# Substitutions in an antibody Fv against a rhodanese domain-containing protein

The target is a bacterial rhodanese domain-containing protein.

Target sequence: MAIVRLIEADILKTWLDNDEAIVIDVREPVEYEAEHIKGSHPIPLGELSESHLSIAHGKKIVLHCMLGKRGGAACTKLLDNNPKLDIYNLRGGICAWKEAGFPVEK

Starting Fv, with heavy chain (HC) and light chain (LC) each numbered sequentially: VH: QVQLQQPGAELVKPGASVKLSCKASGYTIKYYFMNWVKQRPGQGLEWIGNVQAKIGFTNYNEKFKNKATLTVDTSSSTAYMQLSSLTSDDSAFYYCVRKEGFELYYWGQGTLVTVSA VL: EIVMTQAAPSVPVTPGESVSISCRSSKSLLDGLGYNELNWFLQRPGQSPQLLIYRASNRASGVPDRFSGSGSETAFTLRTSRVEAEDVGVYYCMQTRLLPYTFGSGTKLELK

The predicted pose of the binder on its target:
């Protein structure tokens, strides 16, 4: 298994405020429609491929799900194919984001 | 109830192009990947590619990247696949397929494309 | 690209018998959650494929319990006990771990 790097919600918030990262939401579309981190890109885990990472245009890439499990699986899937990818899993997913007091939209 | 509606058949000439439609109902097409699958009569299944309107991205099987062009029109809830420079090898059933999570697959009924002079 | 191999192109069966259909992948289908991204479909004559088994071992909704799936990583088996006339068709395995998604060549189940 590739080593998955984690990032905390407060660091992600700083990166997003500075336009230094993009977020890929690997939850299912119904979860994204209900609420999501502003500007995040909905690409379900089962659909995700390395080609989708080109949307970052050189920014840091953070993947997330509800609690972190699917986000970790997404990172592993990508790193198994290309170990050099500069990607992160959001620790605790959108739940940790909300617990930290950061906004979601719908 | 999710439904994918495809025309039953298309008769086309060699060298022409055809644009196959897949009308989606029962969900918001914008957020879901639409997959396309080829099956020549009496033969197996080949994944062509998929497309999702929200990110504006398509994924193609390398075998089909110079044959197929996948698009989505969200206003009409319709996915399209254009097949170009048709030859007899393109005569096949073509299915649109929506995958939801890991446990749900919604298949159209397929369009039989026949390339005949 | 992950190559999916179904060695048997057809399997003749007598109604009521049990049958097993094999599928192998050129790479492990395990994902980061420990699930195998391997599906089994049945295509009955004149119909679109129908999902039978997802993630190697889970029956899809509405699929009779005589169908079961097993295997892990690179070797997978679909089993049906007590074959019925409605089970006639072509069985395909499909991997969804990596793009491009790929299918096995199919195994036709025929009644003797």
């Amino acid at each position: 298994m590739a080593i998955v790097r984690l990032i905390e919600a407060d660091i992600l918030k700083t990166w997003l405020d500075n336009d230094e990262a993009i977020v890929i939401d690997v939850r299912e579309p119904v979860e994204y429609e209900a609420e999501h981190i502003k500007g995040s890109h909905p690409i379900p885990l089962g659909e995700l491929s390395e080609s989708h990472l080109s949307i970052a245009h050189g920014k840091k890439i953070v993947l997330h799900c509800m609690l972190g499990k699917r986000g970790g699986a997404a990172c592993t899937k990508l790193l198994d194919n290309n170990p050099k990818l500069d990607i992160y899993n959001l620790r605790g997913g959108i739940c940790a984001w909300k617990e930290a007091g950061f906004p979601v939209e719908k | 109830q999710v439904q994918l509606q495809q025309p039953g058949a298309e008769l086309v000439k060699p060298g022409a192009s055809v644009k196959l439609s897949c009308k989606a109902s029962g969900y918001t097409i914008k957020y879901y990947f639409m997959n396309w699958v080829k099956q020549r009569p009496g033969q197996g299944l080949e994944w062509i590619g998929n497309v999702q309107a929200k990110i504006g991205f398509t994924n193609y099987n390398e075998k089909f990247k110079n044959k197929a062009t996948l698009t989505v029109d969200t206003s009409s809830s319709t996915a399209y696949m254009q097949l170009s420079s048709l030859t007899s090898d393109d005569s096949a059933f073509y299915y649109c397929v929506r995958k939801e999570g890991f446990e749900l697959y919604y298949w159209g009924q397929g369009t039989l494309v026949t390339v005949s002079a | 690209e992950i190559v999916m191999t179904q060695a048997a192109p057809s399997v003749p069966v007598t109604p009521g018998e049990s049958v097993s259909i094999s599928c192998r992948s050129s790479k492990s289908l395990l994902d980061g959650l420990g699930y195998n991204e391997l599906n089994w479909f049945l295509q009955r004559p004149g119909q679109s494929p129908q999902l039978l088994i997802y993630r190697a071992s889970n029956r899809a909704s509405g699929v009779p319990d005589r169908f079961s799936g097993s295997g892990s990583e690179t070797a997978f088996t679909l089993r049906t006990s007590r074959v019925e006339a409605e089970d006639v068709g072509v069985y395909y395995c499909m991997q969804t771990r990596l793009l491009p998604y790929t299918f096995g060549s199919g195994t036709k189940l025929e009644l003797k």

All structures here, and all verdicts on how a substitution affects binding, come from computation rather than measurement.

## The heavy-chain CDR1 and CDR2 loops

The first step, HC Tyr31→Ile, is predicted to be harmless but brings no gain, so the starting Fv remains the working design. The tyrosine, in CDR-H1, rests against target Tyr32 and Glu33. Isoleucine keeps Glu33 and trades Tyr32 for target Pro29 and Pro42. Elsewhere, HC Phe57 leaves target Ser51, and LC Arg97 loses its backbone hydrogen bond to target Lys77 and its salt bridge to Asp80.

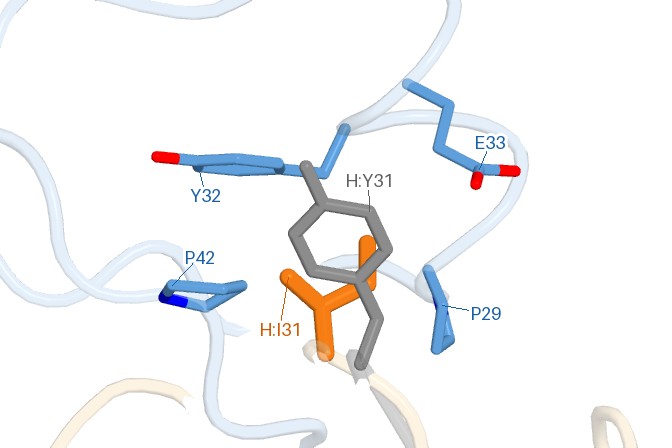
HC Tyr31→Ile, with the old side chain in gray, the new one in orange, and target Pro29, Tyr32, Glu33 and Pro42 in blue. Here and below, any dashes link polar atoms that lie close in one sampled model; a bond that most other predictions lack is treated as absent in the text.

With HC Gln52→Glu, predicted affinity falls sharply. This CDR-H2 glutamine hydrogen-bonds to the backbone of target Pro42, and the variant cannot be placed reliably on the target. A proline backbone offers only an acceptor, so the likely problem is that a carboxylate cannot donate a hydrogen bond as the amide does. Glutamine stays.

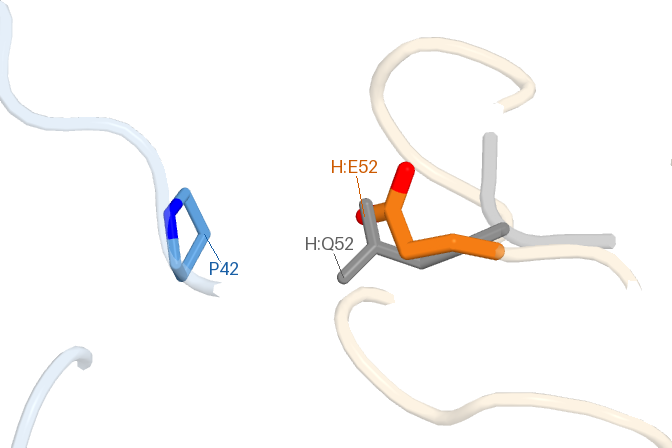
HC Gln52→Glu beside target Pro42.

HC Phe33→Tyr is predicted to be harmful and is set aside. The CDR-H1 phenylalanine lies against target Ile43, Pro44 and Glu47. Tyrosine adds a hydrogen bond to target His52 but loses Ile43, suggesting that the polar contact does not repay the lost hydrophobic packing.

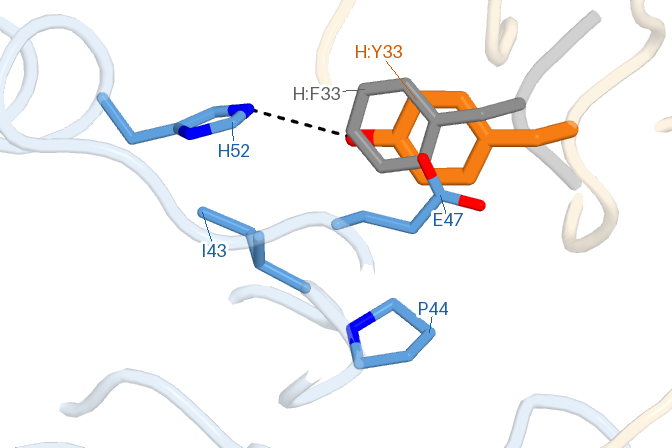
HC Phe33→Tyr among target Ile43, Pro44, Glu47 and His52.

## The CDR1 loops of both chains

LC Asp31→Met leaves predicted affinity about the same and is not carried forward. The aspartate has no consistent partner on the target, whereas methionine reaches target Lys77, and LC Leu98 picks up target Asn81. Losses may offset these gains: HC Asn50 and LC Arg97 give up their hydrogen bonds to target Glu47 and Lys77, and LC Leu33 parts from target Lys69.

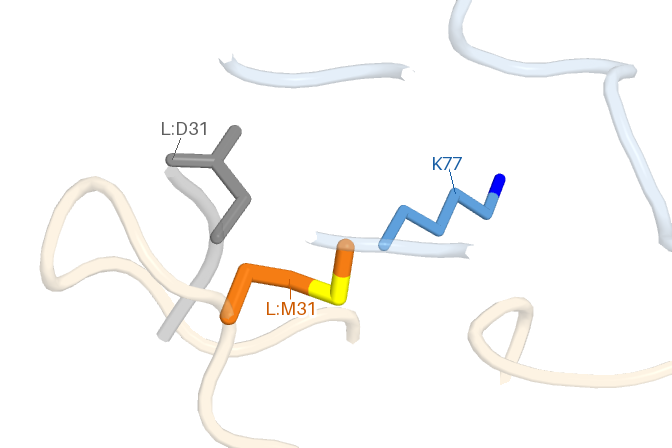
LC Asp31→Met next to target Lys77.

HC Asn35→Asp is predicted to be harmless. The asparagine only grazes target Glu47, and aspartate puts a second negative charge close to it. LC Arg97 also loses its backbone hydrogen bond to target Lys77. The contacts do not explain why this is tolerated, and the working design is unchanged.

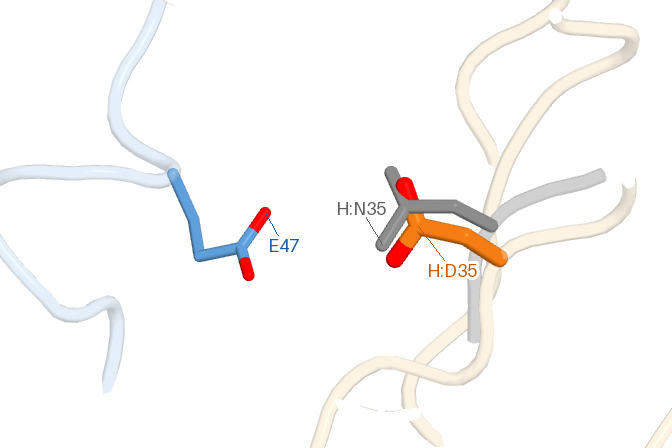
HC Asn35→Asp near target Glu47.

The next step, HC Tyr31→Arg, is predicted to diminish binding greatly. Arginine might seem a natural partner for target Glu33, but the tyrosine's packing against that residue and target Tyr32 gives way to a complex too uncertain to interpret. The substitution is dropped.

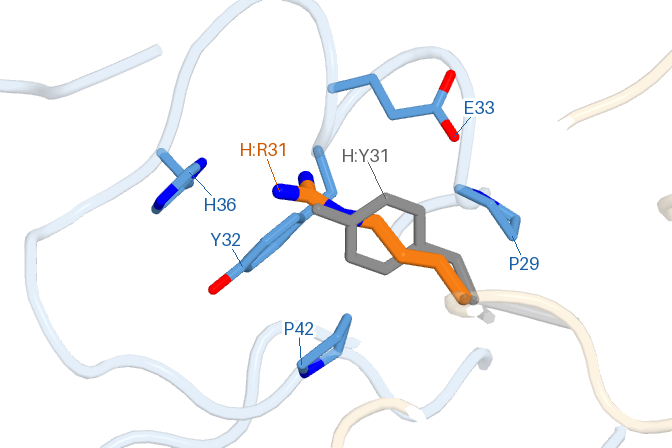
HC Tyr31→Arg with target Pro29, Tyr32, Glu33, His36 and Pro42.

HC Tyr31→Asp is predicted to be very harmful too, and again no dependable binding geometry emerges. Since isoleucine is tolerated and both charges are not, the position appears to need an uncharged packing surface. The working design retains tyrosine.

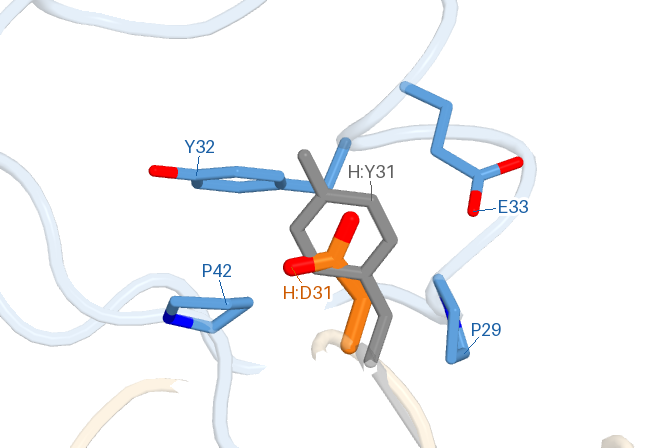
HC Tyr31→Asp with target Pro29, Tyr32, Glu33 and Pro42.

## CDR-H2 and the light-chain loops

Together, HC Phe57→Val and LC Tyr101→Phe are predicted to boost binding, and both enter the working design. In CDR-H2, the phenylalanine spans target Ser51, His52 and Ile55, while the smaller valine touches only His52. In CDR-L3, removing the tyrosine hydroxyl removes hydrogen bonds to target Glu47 and the Gly46 backbone, leaving a ring that just brushes them. Both sites lose contacts, so these do not account for the gain, and neither substitution can be credited alone.

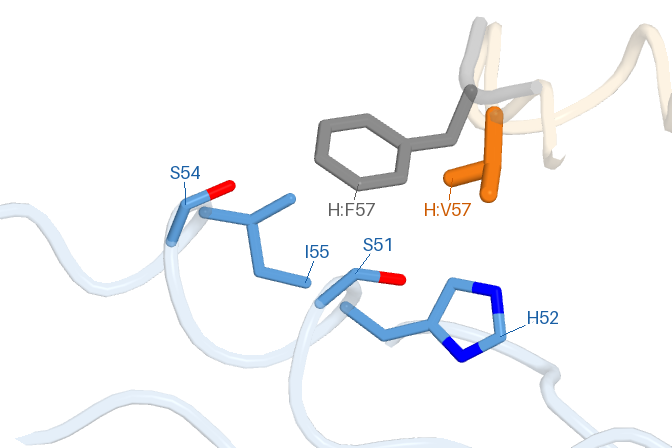
HC Phe57→Val facing target Ser51, His52, Ser54 and Ile55.

After LC Leu33→Asp, predicted affinity falls. In the working design, this CDR-L1 leucine nestles among target Leu45, Lys69, Arg70 and Ala73. Aspartate retains only Lys69, through packing and a backbone hydrogen bond. Lysine and arginine have long aliphatic stems, which may be why this positively charged patch suits a hydrophobic residue better than an acid. Leucine is kept.

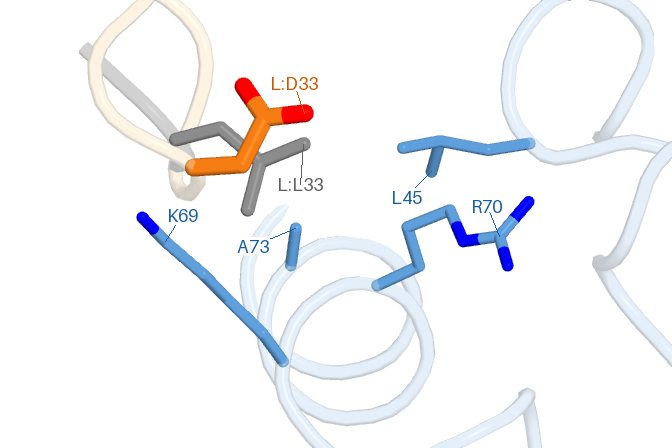
LC Leu33→Asp among target Leu45, Lys69, Arg70 and Ala73.

Combining HC Val57→Ile with LC Phe101→Val is predicted to be harmful, and neither is adopted. Isoleucine touches target His52 just as valine does, while LC Val101 loses the ring's faint contact with target Gly46 and Glu47. LC Arg97 also settles against target Lys77, bringing like charges together. That repulsion or the space vacated by the ring could contribute, but the paired substitutions cannot be separated.

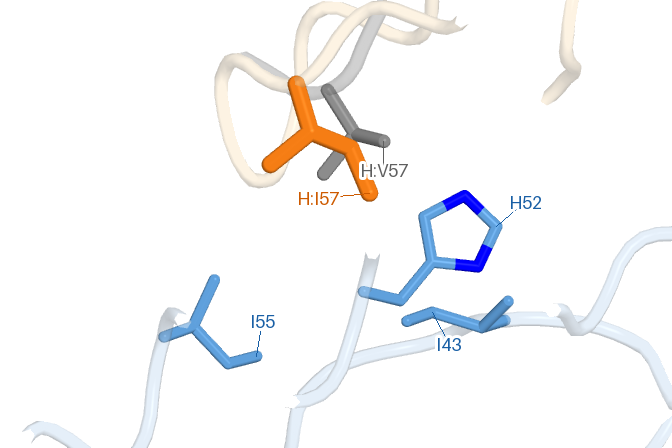
HC Val57→Ile with target Ile43, His52 and Ile55.

LC Leu33→Tyr is predicted to diminish binding, so leucine again stays. Of the leucine's target partners, tyrosine keeps only Ala73. HC Phe102 gains contact with target Leu45, but LC Arg97 loses its backbone hydrogen bond to target Lys77. Taken with the aspartate result, this suggests a site suited to a medium-sized aliphatic side chain.

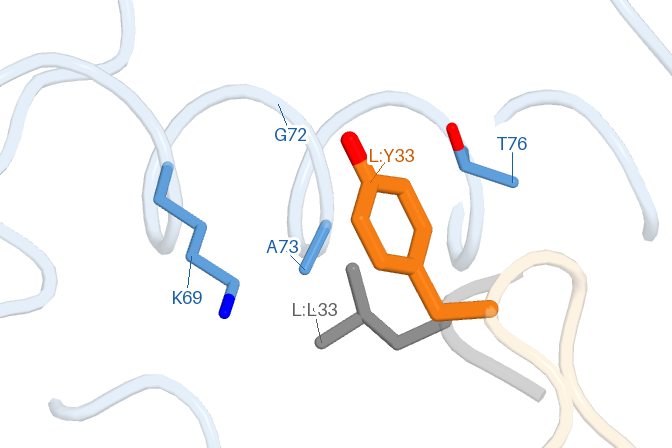
LC Leu33→Tyr, with the old binder overlaid on the new pose, near target Lys69, Gly72, Ala73 and Thr76.

With LC Arg97→Tyr, predicted affinity rises, and tyrosine joins the working design. The CDR-L3 arginine makes a backbone hydrogen bond to target Lys77, whereas tyrosine lies against that lysine. A neutral ring can cover a lysine stem without charge repulsion, a plausible advantage. HC Phe33 and Phe102 also gain contacts with target His52 and Leu45, respectively.

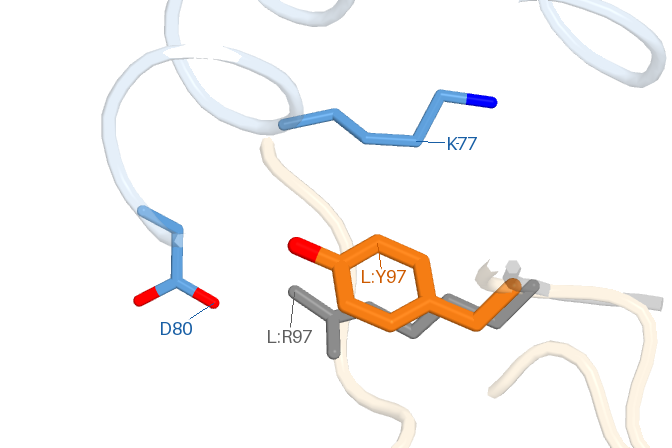
LC Arg97→Tyr beside target Lys77 and Asp80.

## Across the heavy-chain loops

HC Tyr31→Ile, made in the present working design, is predicted to be helpful and is carried forward. Isoleucine again exchanges target Tyr32 for Pro29 while holding Glu33. This time the losses seen elsewhere in the first step do not occur, and HC Ile55 gains contacts with target Pro42 and Ile55. The value of a substitution can evidently depend on the rest of the binder.

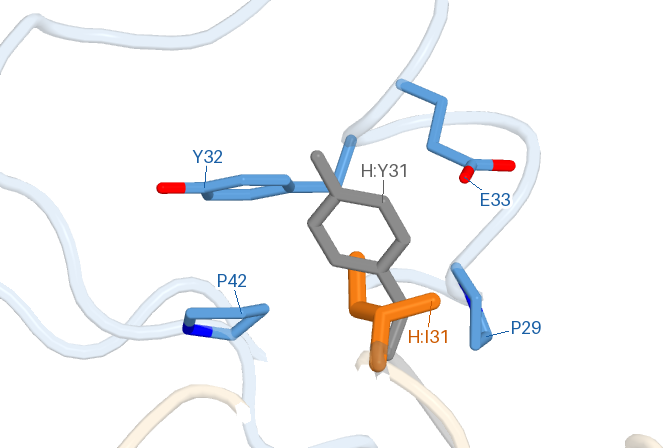
HC Tyr31→Ile shown with target Pro29, Tyr32, Glu33 and Pro42.

When HC Tyr32→Val accompanies HC Gly101→Lys, predicted affinity falls steeply, and both are rejected. Valine preserves the CDR-H1 contact with target Pro29. In CDR-H3, however, the glycine's backbone hydrogen bond to target Glu28 dwindles to a glancing contact, despite lysine's complementary charge. HC Ile55 also loses target His41, Pro42 and Ile55. New contacts from HC Lys54 to target Tyr32 and from LC Tyr97 to target Lys77, the latter a backbone hydrogen bond, do not compensate. The loop may need glycine's small size or flexibility, although the valine could share the blame.

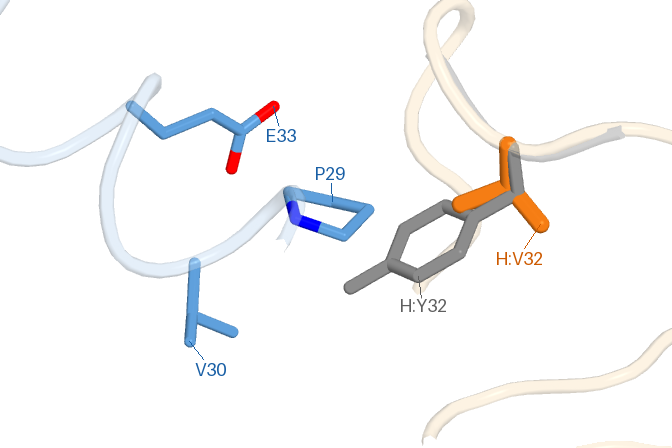
HC Tyr32→Val near target Pro29, Val30 and Glu33.

HC Ile31→Tyr with HC Val57→Phe restores two starting residues and is predicted to diminish binding, so the working design stands. Tyrosine returns from target Pro29 to Tyr32, and phenylalanine regains target Ser51 and Ile55. Meanwhile HC Phe33 loses target His52, HC Ile55 loses target Pro42, and HC Asn50 loses its hydrogen bond to target Glu47. One or both rings may make their contacts at their neighbors' expense.

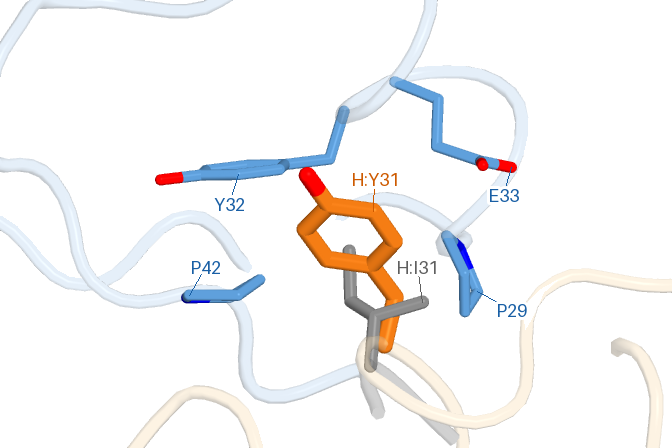
HC Ile31→Tyr with target Pro29, Tyr32, Glu33 and Pro42.

## The interface as a whole

The best design carries HC Tyr31→Ile, HC Phe57→Val, LC Arg97→Tyr and LC Tyr101→Phe, and its predicted binding is far better than that of the starting Fv.

Final sequence: VH: QVQLQQPGAELVKPGASVKLSCKASGYTIKIYFMNWVKQRPGQGLEWIGNVQAKIGVTNYNEKFKNKATLTVDTSSSTAYMQLSSLTSDDSAFYYCVRKEGFELYYWGQGTLVTVSA VL: EIVMTQAAPSVPVTPGESVSISCRSSKSLLDGLGYNELNWFLQRPGQSPQLLIYRASNRASGVPDRFSGSGSETAFTLRTSRVEAEDVGVYYCMQTYLLPFTFGSGTKLELK

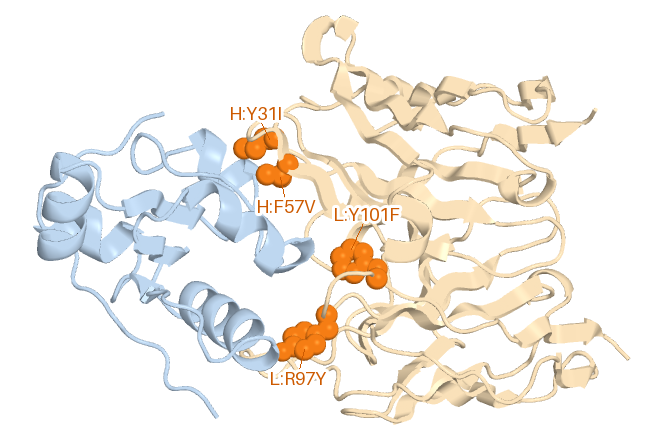
The final complex, with the target in pale blue, the binder in pale orange, and side chains that differ from the start as orange spheres.

The predictions favor a binder that covers the target's His41 to Glu47 stretch with hydrophobic residues, here HC Phe33, Ile55 and Phe102, and offers a hydrogen-bond donor at HC position 52. Polar partners complete the modelled interface: HC Asn50 and Lys99 for target Glu47, HC Asn59 for target Ser51 and His52, the HC Gly101 backbone for target Glu28, and LC Lys27 for target Asp80.

Against the target's helices, they favor uncharged packing: isoleucine at HC 31, leucine at LC 33 and tyrosine at LC 97. HC Val57 and LC Phe101 are supported as a pair. They disfavor charges at HC 31, an acid at HC 52 or LC 33, tyrosine at position 33 of either chain, and the pairs HC Val32 with HC Lys101 and HC Ile57 with LC Val101. On this target, a nearby opposite charge is by itself a poor reason to give up a side chain that fits.